# An antibody Fv against archaeal ribosomal protein eS24

One lysine stood out in this site: in the starting model, a cluster of acidic heavy-chain side chains converged on it. It belonged to the target, the archaeal small ribosomal subunit protein eS24. All structures and outcomes here were computed, and none was tested experimentally.

Target: MNVDIISEEENPMLHRTDIRFETVHDEATPSRLSVRDSLAAKLDKASEEVVVHELNTKFGMRKTIGYAKVYDSAGDALDVEQDHMLERNKIGDDDA

Starting Fv: VH: EVKLHQSGAELVNPGASVKISCKAPGYTSTSLDREWVKQRPGHGLEWIGEIETSLGITNYNEKFKDKATFTADTSSNTAYMQLSSLTSDDSAVYYCAKVFMIYWGQGTTVTVSS VL: DIELTQSPSSMYASLGERVTITCKASQDIGKNFNWFQQKPGKSPKTLIYHADWLKDGVPSRFSGSGSGQDYSLIISSLEFEDMGIYYCLQQFTPPLTFGGGTKLELK

The two are predicted to dock like this:
């Protein structure tokens, strides 16, 4: 999975950076967690610091545009994010 | 800002072929994706297709699959479109774009003499 | 193929006026939608991607809205430099298709 950053907007008050990105992927629909992990690796962040908000895949084109919020720490994410968004970033077998 | 640089204008004879280059120097991502677009005078914009070399993918608009051929050189971050069997209907400005068509090249004018 | 019906095809507007250009898709395209500006002799310039995300460096007087089949580009207060042709694009499914364009001229 290849990840390209389109834009970054810092929000120091919330201890985060808002990221818009493209991912190019071999699978037709990437999992939210695989995208989160790839984005975290690209940014040299822990996966628990990255909250994927939106993924939108071009039909039949193996490209996805996305929106994520990247926090300074996992604690900062827990303080700001709504419960349903935190839950969506932990899909399937729970590794936490 | 990503800046795409295309090769210069072409004046060619009917029946010939032309090859247009599209380079993304400097600050580009690791993916080599390119969209290709045709614009005729007085006509709108038409998507020709795309190439993504990291996945070995090409997608052609059916209207252009016998007209256009996409290739790329990943070492130079350059994509190419070859147009074959040129006719006056192929006279147009051709653009490349990348990243969900957010970034565009400057265009290449192809003129097929009559 | 997905058709984009762009309205109006041309218009005149005054400086400072609020301008709205619309684009209707023949099916739901899930915000896979861009707006471009093109000036004579120039390449298209992206204004809006993903229906309502403003590209970096584009003036804040530009905004996008819409979802499903109905999309709008809004210029909150028209400036002289905003003259040109505006195009919409769907990227939901190949072939990618553009609207017919809206020529915006100063009144």
């Amino acid at each position: 999975m290849n990840v390209d950053i389109i834009s970054e907007e810092e929000n120091p008050m919330l201890h985060r950076t808002d990221i818009r990105f493209e991912t190019v992927h071999d699978e037709a629909t990437p999992s939210r967690l695989s995208v989160r992990d790839s984005l975290a690796a690209k940014l040299d962040k822990a996966s628990e610091e990255v909250v994927v908000h939106e993924l939108n895949t071009k039909f039949g084109m193996r490209k996805t545009i996305g929106y994520a919020k990247v926090y300074d720490s996992a604690g900062d994410a827990l303080d700001v994010e709504q419960d349903h968004m935190l839950e969506r970033n932990k899909i399937g077998d729970d590794d936490a | 800002e990503v800046k795409l640089h295309q090769s210069g204008a072409e004046l060619v004879n009917p029946g010939a072929s032309v090859k247009i280059s599209c380079k993304a120097p400097g600050y580009t991502s690791t993916s080599l994706d390119r969209e290709w677009v045709k614009q005729r005078p007085g006509h709108g914009l038409e998507w020709i297709g795309e190439i993504e070399t990291s996945l070995g993918i090409t997608n052609y608009n059916e209207k252009f699959k016998d007209k256009a051929t996409f290739t790329a050189d990943t070492s130079s971050n350059t994509a190419y479109m070859q147009l074959s069997s040129l006719t006056s209907d192929d006279s147009a400005v051709y653009y490349c774009a990348k990243v969900f068509m957010i970034y565009w090249g400057q265009g290449t004018t192809v003129t097929v003499s009559s | 193929d997905i058709e984009l019906t762009q309205s109006p095809s041309s218009m005149y507007a005054s400086l400072g006026e609020r301008v709205t250009i619309t684009c209707k898709a023949s099916q739901d395209i899930g915000k896979n939608f861009n707006w471009f500006q093109q000036k004579p002799g120039k390449s298209p310039k992206t204004l809006i991607y993903h229906a309502d995300w403003l590209k970096d460096g584009v003036p804040s007087r530009f905004s996008g809205s819409g979802s499903g089949q109905d999309y709008s580009l809004i210029i909150s207060s028209l400036e002289f430099e905003d003259m040109g042709i505006y195009y919409c694009l769907q990227q939901f499914t190949p072939p990618l298709t553009f609207g017919g364009g809206t020529k915006l001229e100063l009144k």

Numbering runs sequentially along each chain. H: and L: mark the binder's heavy and light chains, and unprefixed residues are the target's.

The lysine, Lys63, paired with H:Asp33, H:Glu35 and H:Glu50. Light-chain aromatics covered the strands around Ile65, while CDR-L3 followed the loop bearing Lys58, Phe59 and Met61.

## The strand face

Under L:p.Tyr49Trp with L:p.Asp56Ser, predicted binding was disfavoured relative to the start. The tryptophan covered Ile6, Arg20 and Ile65 just as the framework tyrosine had, so its larger ring reached nothing new. The serine gave up the aspartate's faint contact with Ile6 and Ser7.

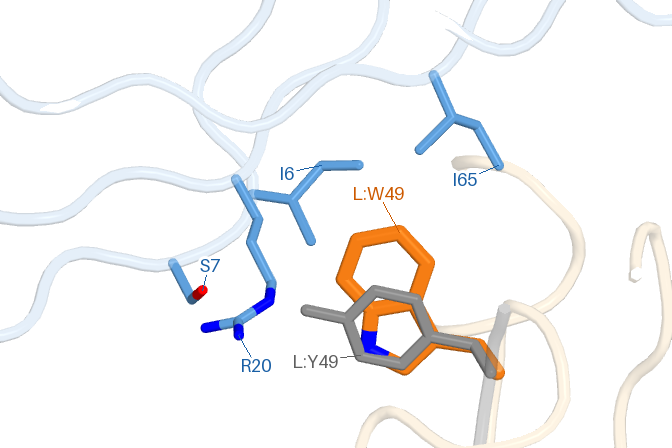
L:p.Tyr49Trp beside Ile6, Ser7, Arg20 and Ile65, with the old side chain gray, the new one orange and target residues blue. Only one of the repeated predictions is pictured each time, with dashes for its possible hydrogen bonds; some don't hold up in repeat predictions, and the text doesn't count them.

The H:p.Val99Glu variant lost a great deal of predicted affinity. The CDR-H3 valine had rested against Ile6 and Glu22, whereas the variant could not be placed reliably. A carboxylate between a hydrophobic residue and another acid was a plausible cause.

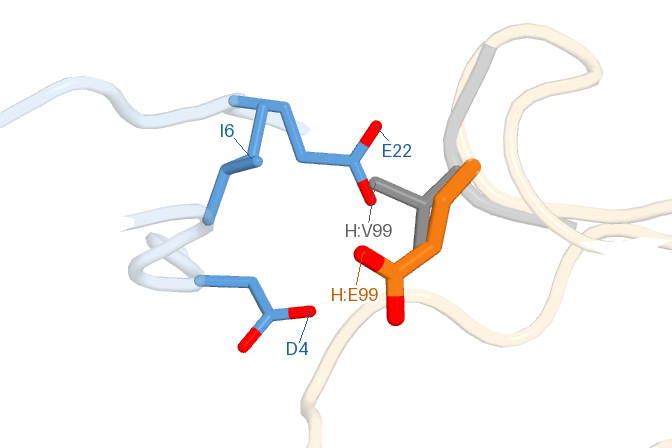
H:p.Val99Glu with Asp4, Ile6 and Glu22.

## The Lys58 loop and the flanking contacts

With L:p.Gln91Asn and L:p.Phe92Gly, modelled binding was enhanced, and this became the best design so far. Asparagine kept the hydrogen bond to Lys58, which L:Asn32 now also engaged. Glycine gave up the ring's packing on Phe59 but retained the backbone-to-backbone hydrogen bond, suggesting that the main chain mattered more here.

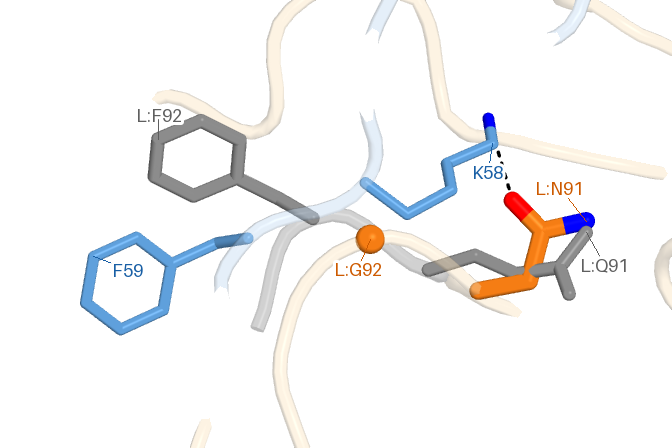
L:p.Phe92Gly and L:p.Gln91Asn with Lys58 and Phe59.

The binder with H:p.Ser31Asp and L:p.Asp56Ser was a weaker predicted hit than the best design so far. The new CDR-H1 aspartate hydrogen-bonded to Asn2, which its predecessor had only brushed, while L:Ser56 grazed Ser7. Added charge near Asp4 may have hurt, but L:p.Asp56Ser had now appeared in two weaker variants and was equally suspect.

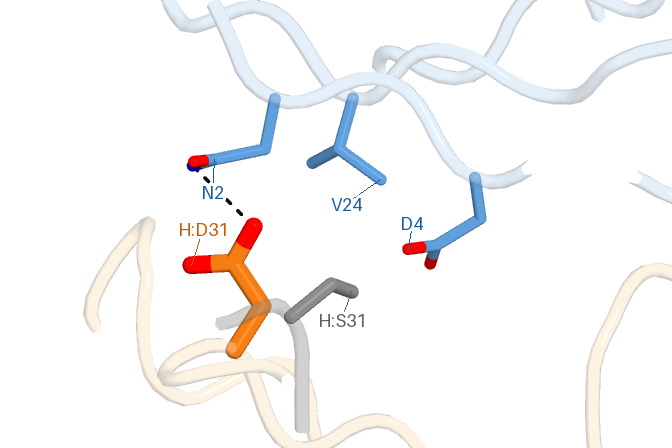
H:p.Ser31Asp with Asn2, Asp4 and Val24.

Under L:p.Gly30Ser with L:p.His50Phe, the computed interaction was disfavoured. Position 30 lost its backbone hydrogen bond to Asn56. Phenylalanine preserved the histidine's packing on Asn56 and Ile65 but could not hydrogen-bond to Glu54, so this polar patch probably needed more than a ring.

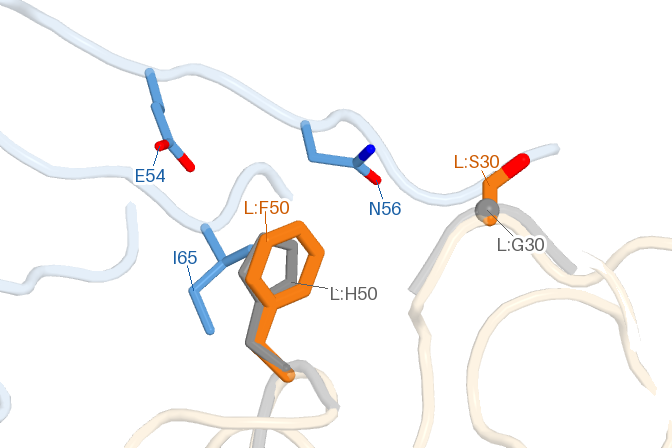
L:p.His50Phe and L:p.Gly30Ser with Glu54, Asn56 and Ile65.

The L:p.Leu96Asp variant gained predicted affinity and became the best design so far. The leucine had made only glancing contact with Met61, whereas aspartate formed a salt bridge with Lys58. That lysine left L:Asn32 and also paired with H:Glu50, so the acidic cluster now apparently served both lysines.

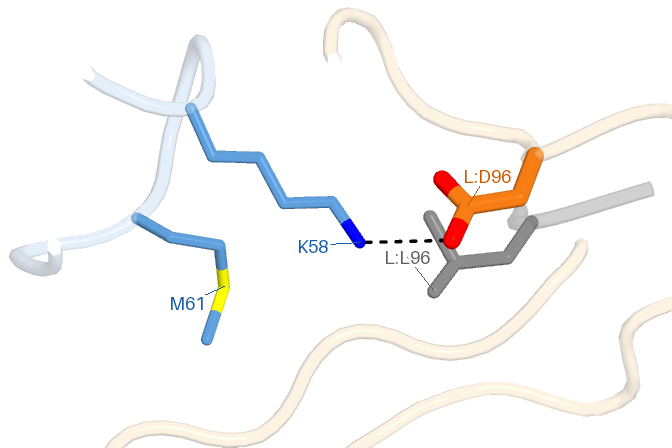
L:p.Leu96Asp with Lys58 and Met61.

With H:p.Ser29Phe, predicted binding was preserved, and the edit was not carried forward. A hydrogen bond to Asp4 gave way to ring packing, while H:Thr30 and H:Ser31 gained hydrogen bonds to that aspartate, perhaps compensating.

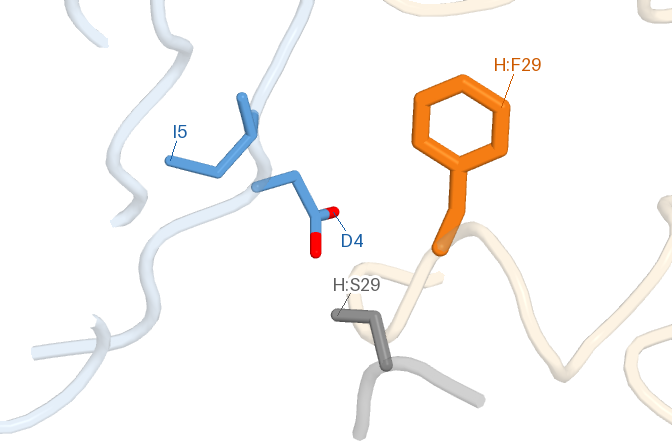
H:p.Ser29Phe with Asp4 and Ile5, the old binder overlaid on the new pose.

## The acidic cluster and CDR-H3

The binder with H:p.Glu35Gln, H:p.Phe100Gly and L:p.Asp96Gln was a weaker predicted hit. The amides gave up salt bridges, to both lysines at H:35 and to Lys58 at L:96. Glycine made a backbone hydrogen bond to Glu22 but removed a ring that had spanned Glu22, Lys58, Lys63, Thr64 and Ile65. The costs of lost charge and lost packing could not be separated.

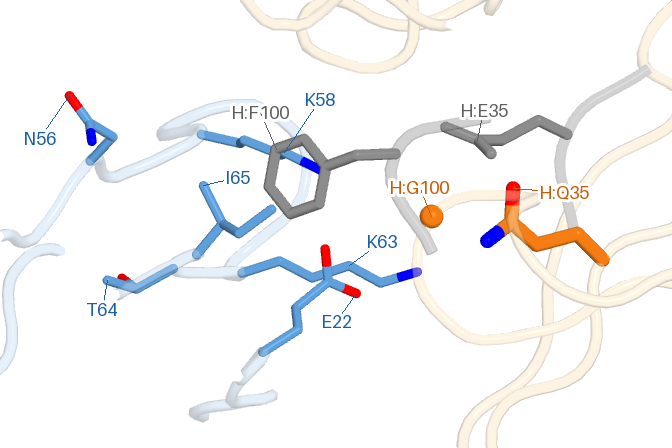
H:p.Phe100Gly and H:p.Glu35Gln with Glu22, Asn56, Lys58, Lys63, Thr64 and Ile65.

Under H:p.Tyr27His, H:p.Glu50Phe and L:p.His50Leu, modelled binding was strongly disfavoured. H:Phe50 still lay against Lys58 and Met61 but offered neither lysine a counter-charge, and H:Glu35 lost its bridge to Lys63. L:Leu50 dropped the hydrogen bond to Asn56, and H:27 lost a marginal contact with Asp4. Leaving the lysines short of partners was a likely contributor.

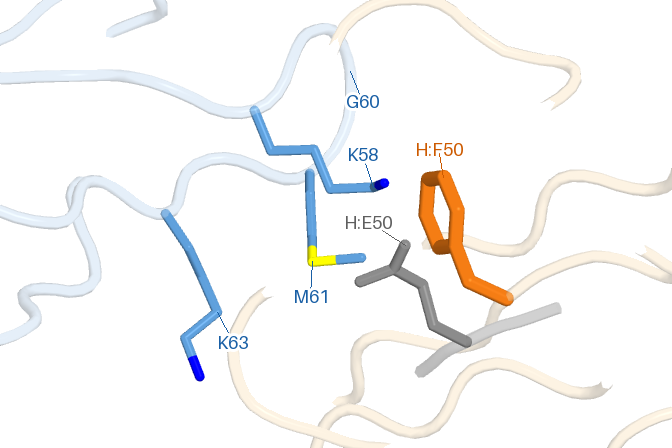
H:p.Glu50Phe with Lys58, Gly60, Met61 and Lys63.

The H:p.Val99His variant kept about the same predicted affinity and was not retained. Histidine traded the Ile6 contact for Asp4 and hydrogen-bonded to Glu22. Since the position accepted a larger polar residue, the earlier trouble with glutamate probably came from its charge.

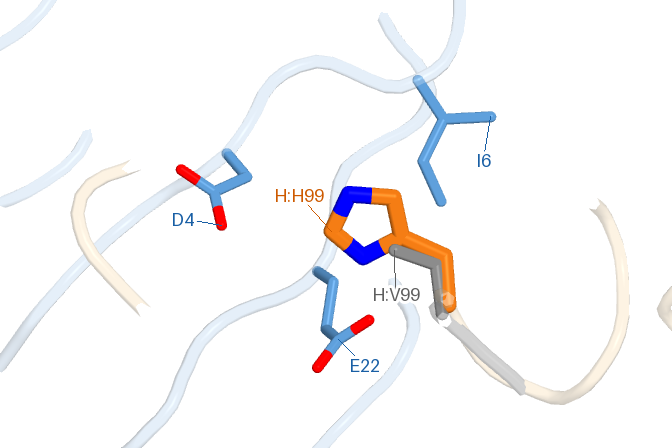
H:p.Val99His with Asp4, Ile6 and Glu22.

## The Val24 patch

With H:p.Glu52Leu, H:p.Val99Ala and L:p.Thr93Gln, computed binding was enhanced, giving a new best design so far. The CDR-H2 glutamate had touched only Val24. Leucine also reached Met61, Arg62 and Lys63, plausibly suiting their long aliphatic stretches. H:Leu32 settled against Asn2, Val3 and Asp4 as well. H:Ala99 shed most of the valine's contact, and L:93 stayed at the fringe of Phe59. The leucine offered the clearest explanation, although it was never tested alone.

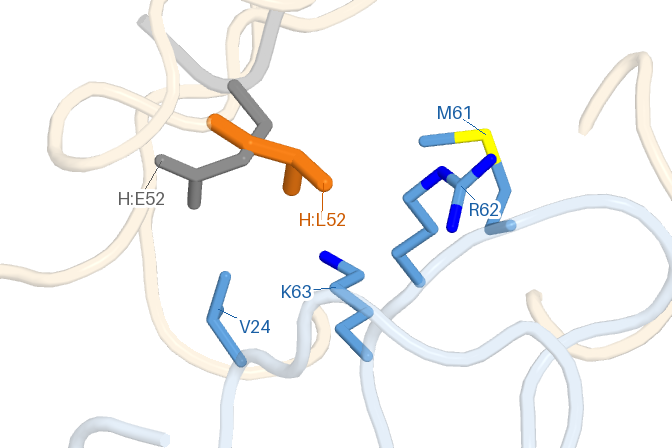
H:p.Glu52Leu with Val24, Met61, Arg62 and Lys63.

The binder with H:p.Glu35Thr and H:p.Ser54Ala was a comparable predicted hit, so the best design so far stood. Threonine lost the salt bridges to both lysines, while alanine sat closer against Asn2 than serine had. Either the remaining acids sufficed or the new packing offset the loss.

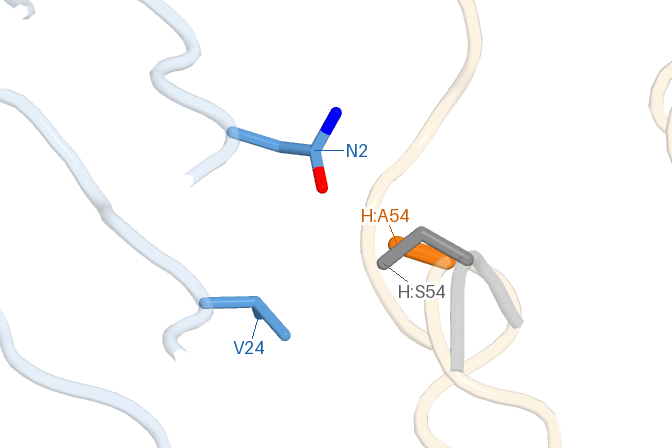
H:p.Ser54Ala with Asn2 and Val24.

## Packing along the strands

Under L:p.Tyr49Leu with L:p.Asn91Ile, the predicted interaction was strongly disfavoured. Leucine lost Ile6 and scarcely reached Arg20 or Ile65, suggesting that this surface needed a broad ring. At L:91, both residues only skimmed Lys58, so the contacts revealed little about that edit.

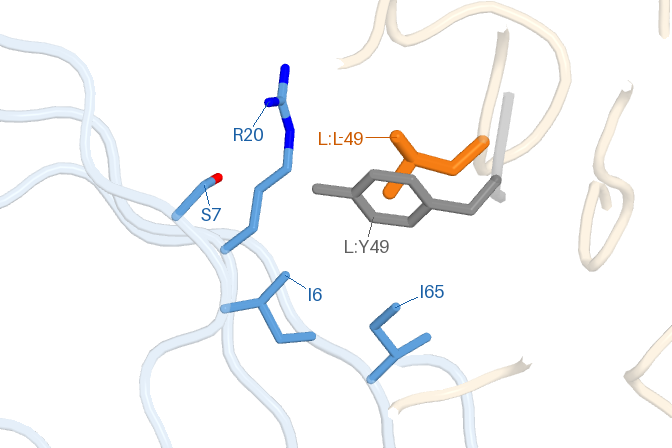
L:p.Tyr49Leu with Ile6, Ser7, Arg20 and Ile65.

The variant with H:p.Leu32Val, H:p.Ile102Pro and L:p.Asp96Asn lost much of its predicted affinity. H:Leu32 had lain across Asn2 to Asp4 and Glu22 to Val24, but valine made no lasting contact. Proline loosened the hold on Ile6, and asparagine lost the bridge to Lys58. Bridges from H:Asp33 and H:Glu35 also broke, consistent with a wider disturbance.

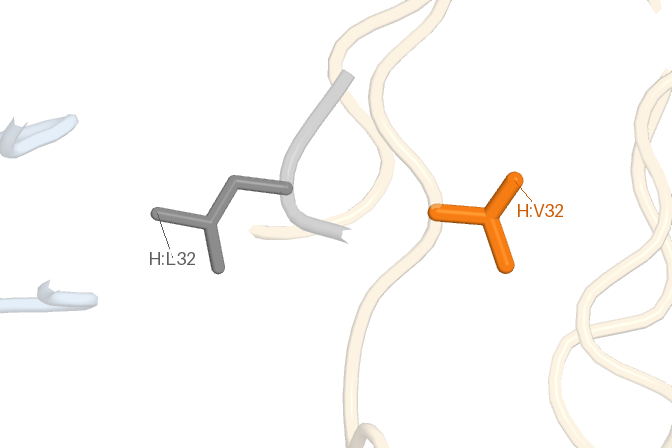
H:p.Leu32Val with the old binder overlaid on the new pose and no target residue near enough to draw.

With H:p.Ser29Asn, H:p.Leu32Val and L:p.Gly92Ser, modelled binding was diminished. This time valine held Asn2, Glu22 and Val24 but missed Val3, Asp4 and Thr23. H:Asn29 lost the hydrogen bond to Asp4, while L:Ser92 kept the backbone bond to Phe59. A looser grip by CDR-H1 was the likelier cause.

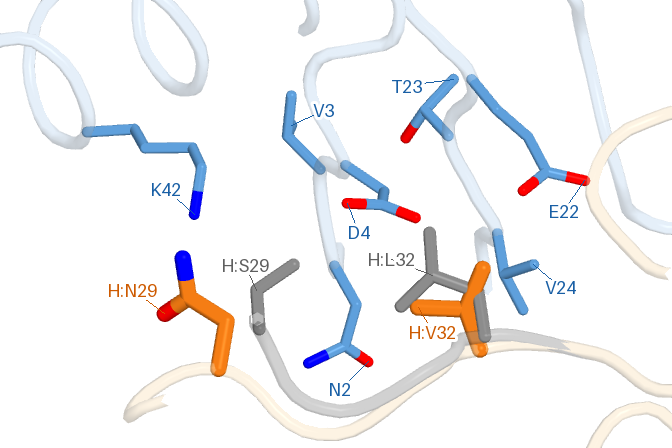
H:p.Leu32Val and H:p.Ser29Asn with Asn2, Val3, Asp4, Glu22, Thr23, Val24 and Lys42.

## What the target wanted

The best design overall carried H:p.Glu52Leu, H:p.Val99Ala, L:p.Gln91Asn, L:p.Phe92Gly, L:p.Thr93Gln and L:p.Leu96Asp. It was predicted to bind far better than the start, with a confidently modelled interface.

Final Fv: VH: EVKLHQSGAELVNPGASVKISCKAPGYTSTSLDREWVKQRPGHGLEWIGEILTSLGITNYNEKFKDKATFTADTSSNTAYMQLSSLTSDDSAVYYCAKAFMIYWGQGTTVTVSS VL: DIELTQSPSSMYASLGERVTITCKASQDIGKNFNWFQQKPGKSPKTLIYHADWLKDGVPSRFSGSGSGQDYSLIISSLEFEDMGIYYCLQNGQPPDTFGGGTKLELK

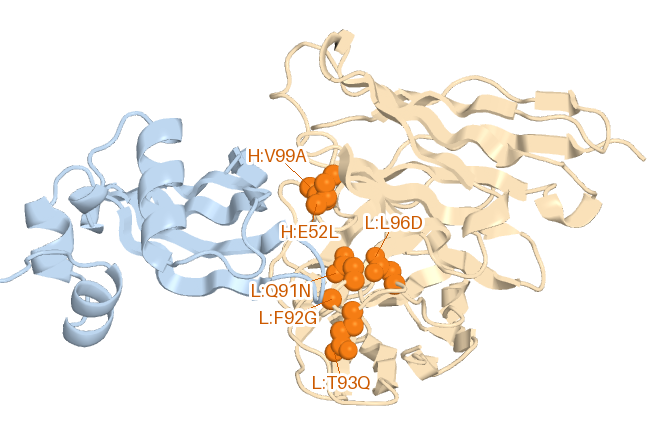
The final complex, with the target pale blue, the binder pale orange and side chains differing from the start as orange spheres.

The predictions favoured acids facing Lys58 and Lys63. Aspartate at L:96 was the only edit to improve them on its own. H:Glu50 appeared worth keeping, while H:Glu35 looked more negotiable.

Around those charges, they favoured leucines at H:32 and H:52 flanking Val24, and aromatics at H:100 and L:49 over Ile65. A hydrogen-bonding ring at L:50 suited Glu54 and Asn56, and glycine at L:92 sufficed for backbone pairing with Phe59. Most of these preferences rested on combined edits.

The predictions argued against an acid at H:99 beside Glu22, against stripping several counter-charges from the lysines, and against shrinking the side chains at H:32, H:100 or L:49 that covered the strands.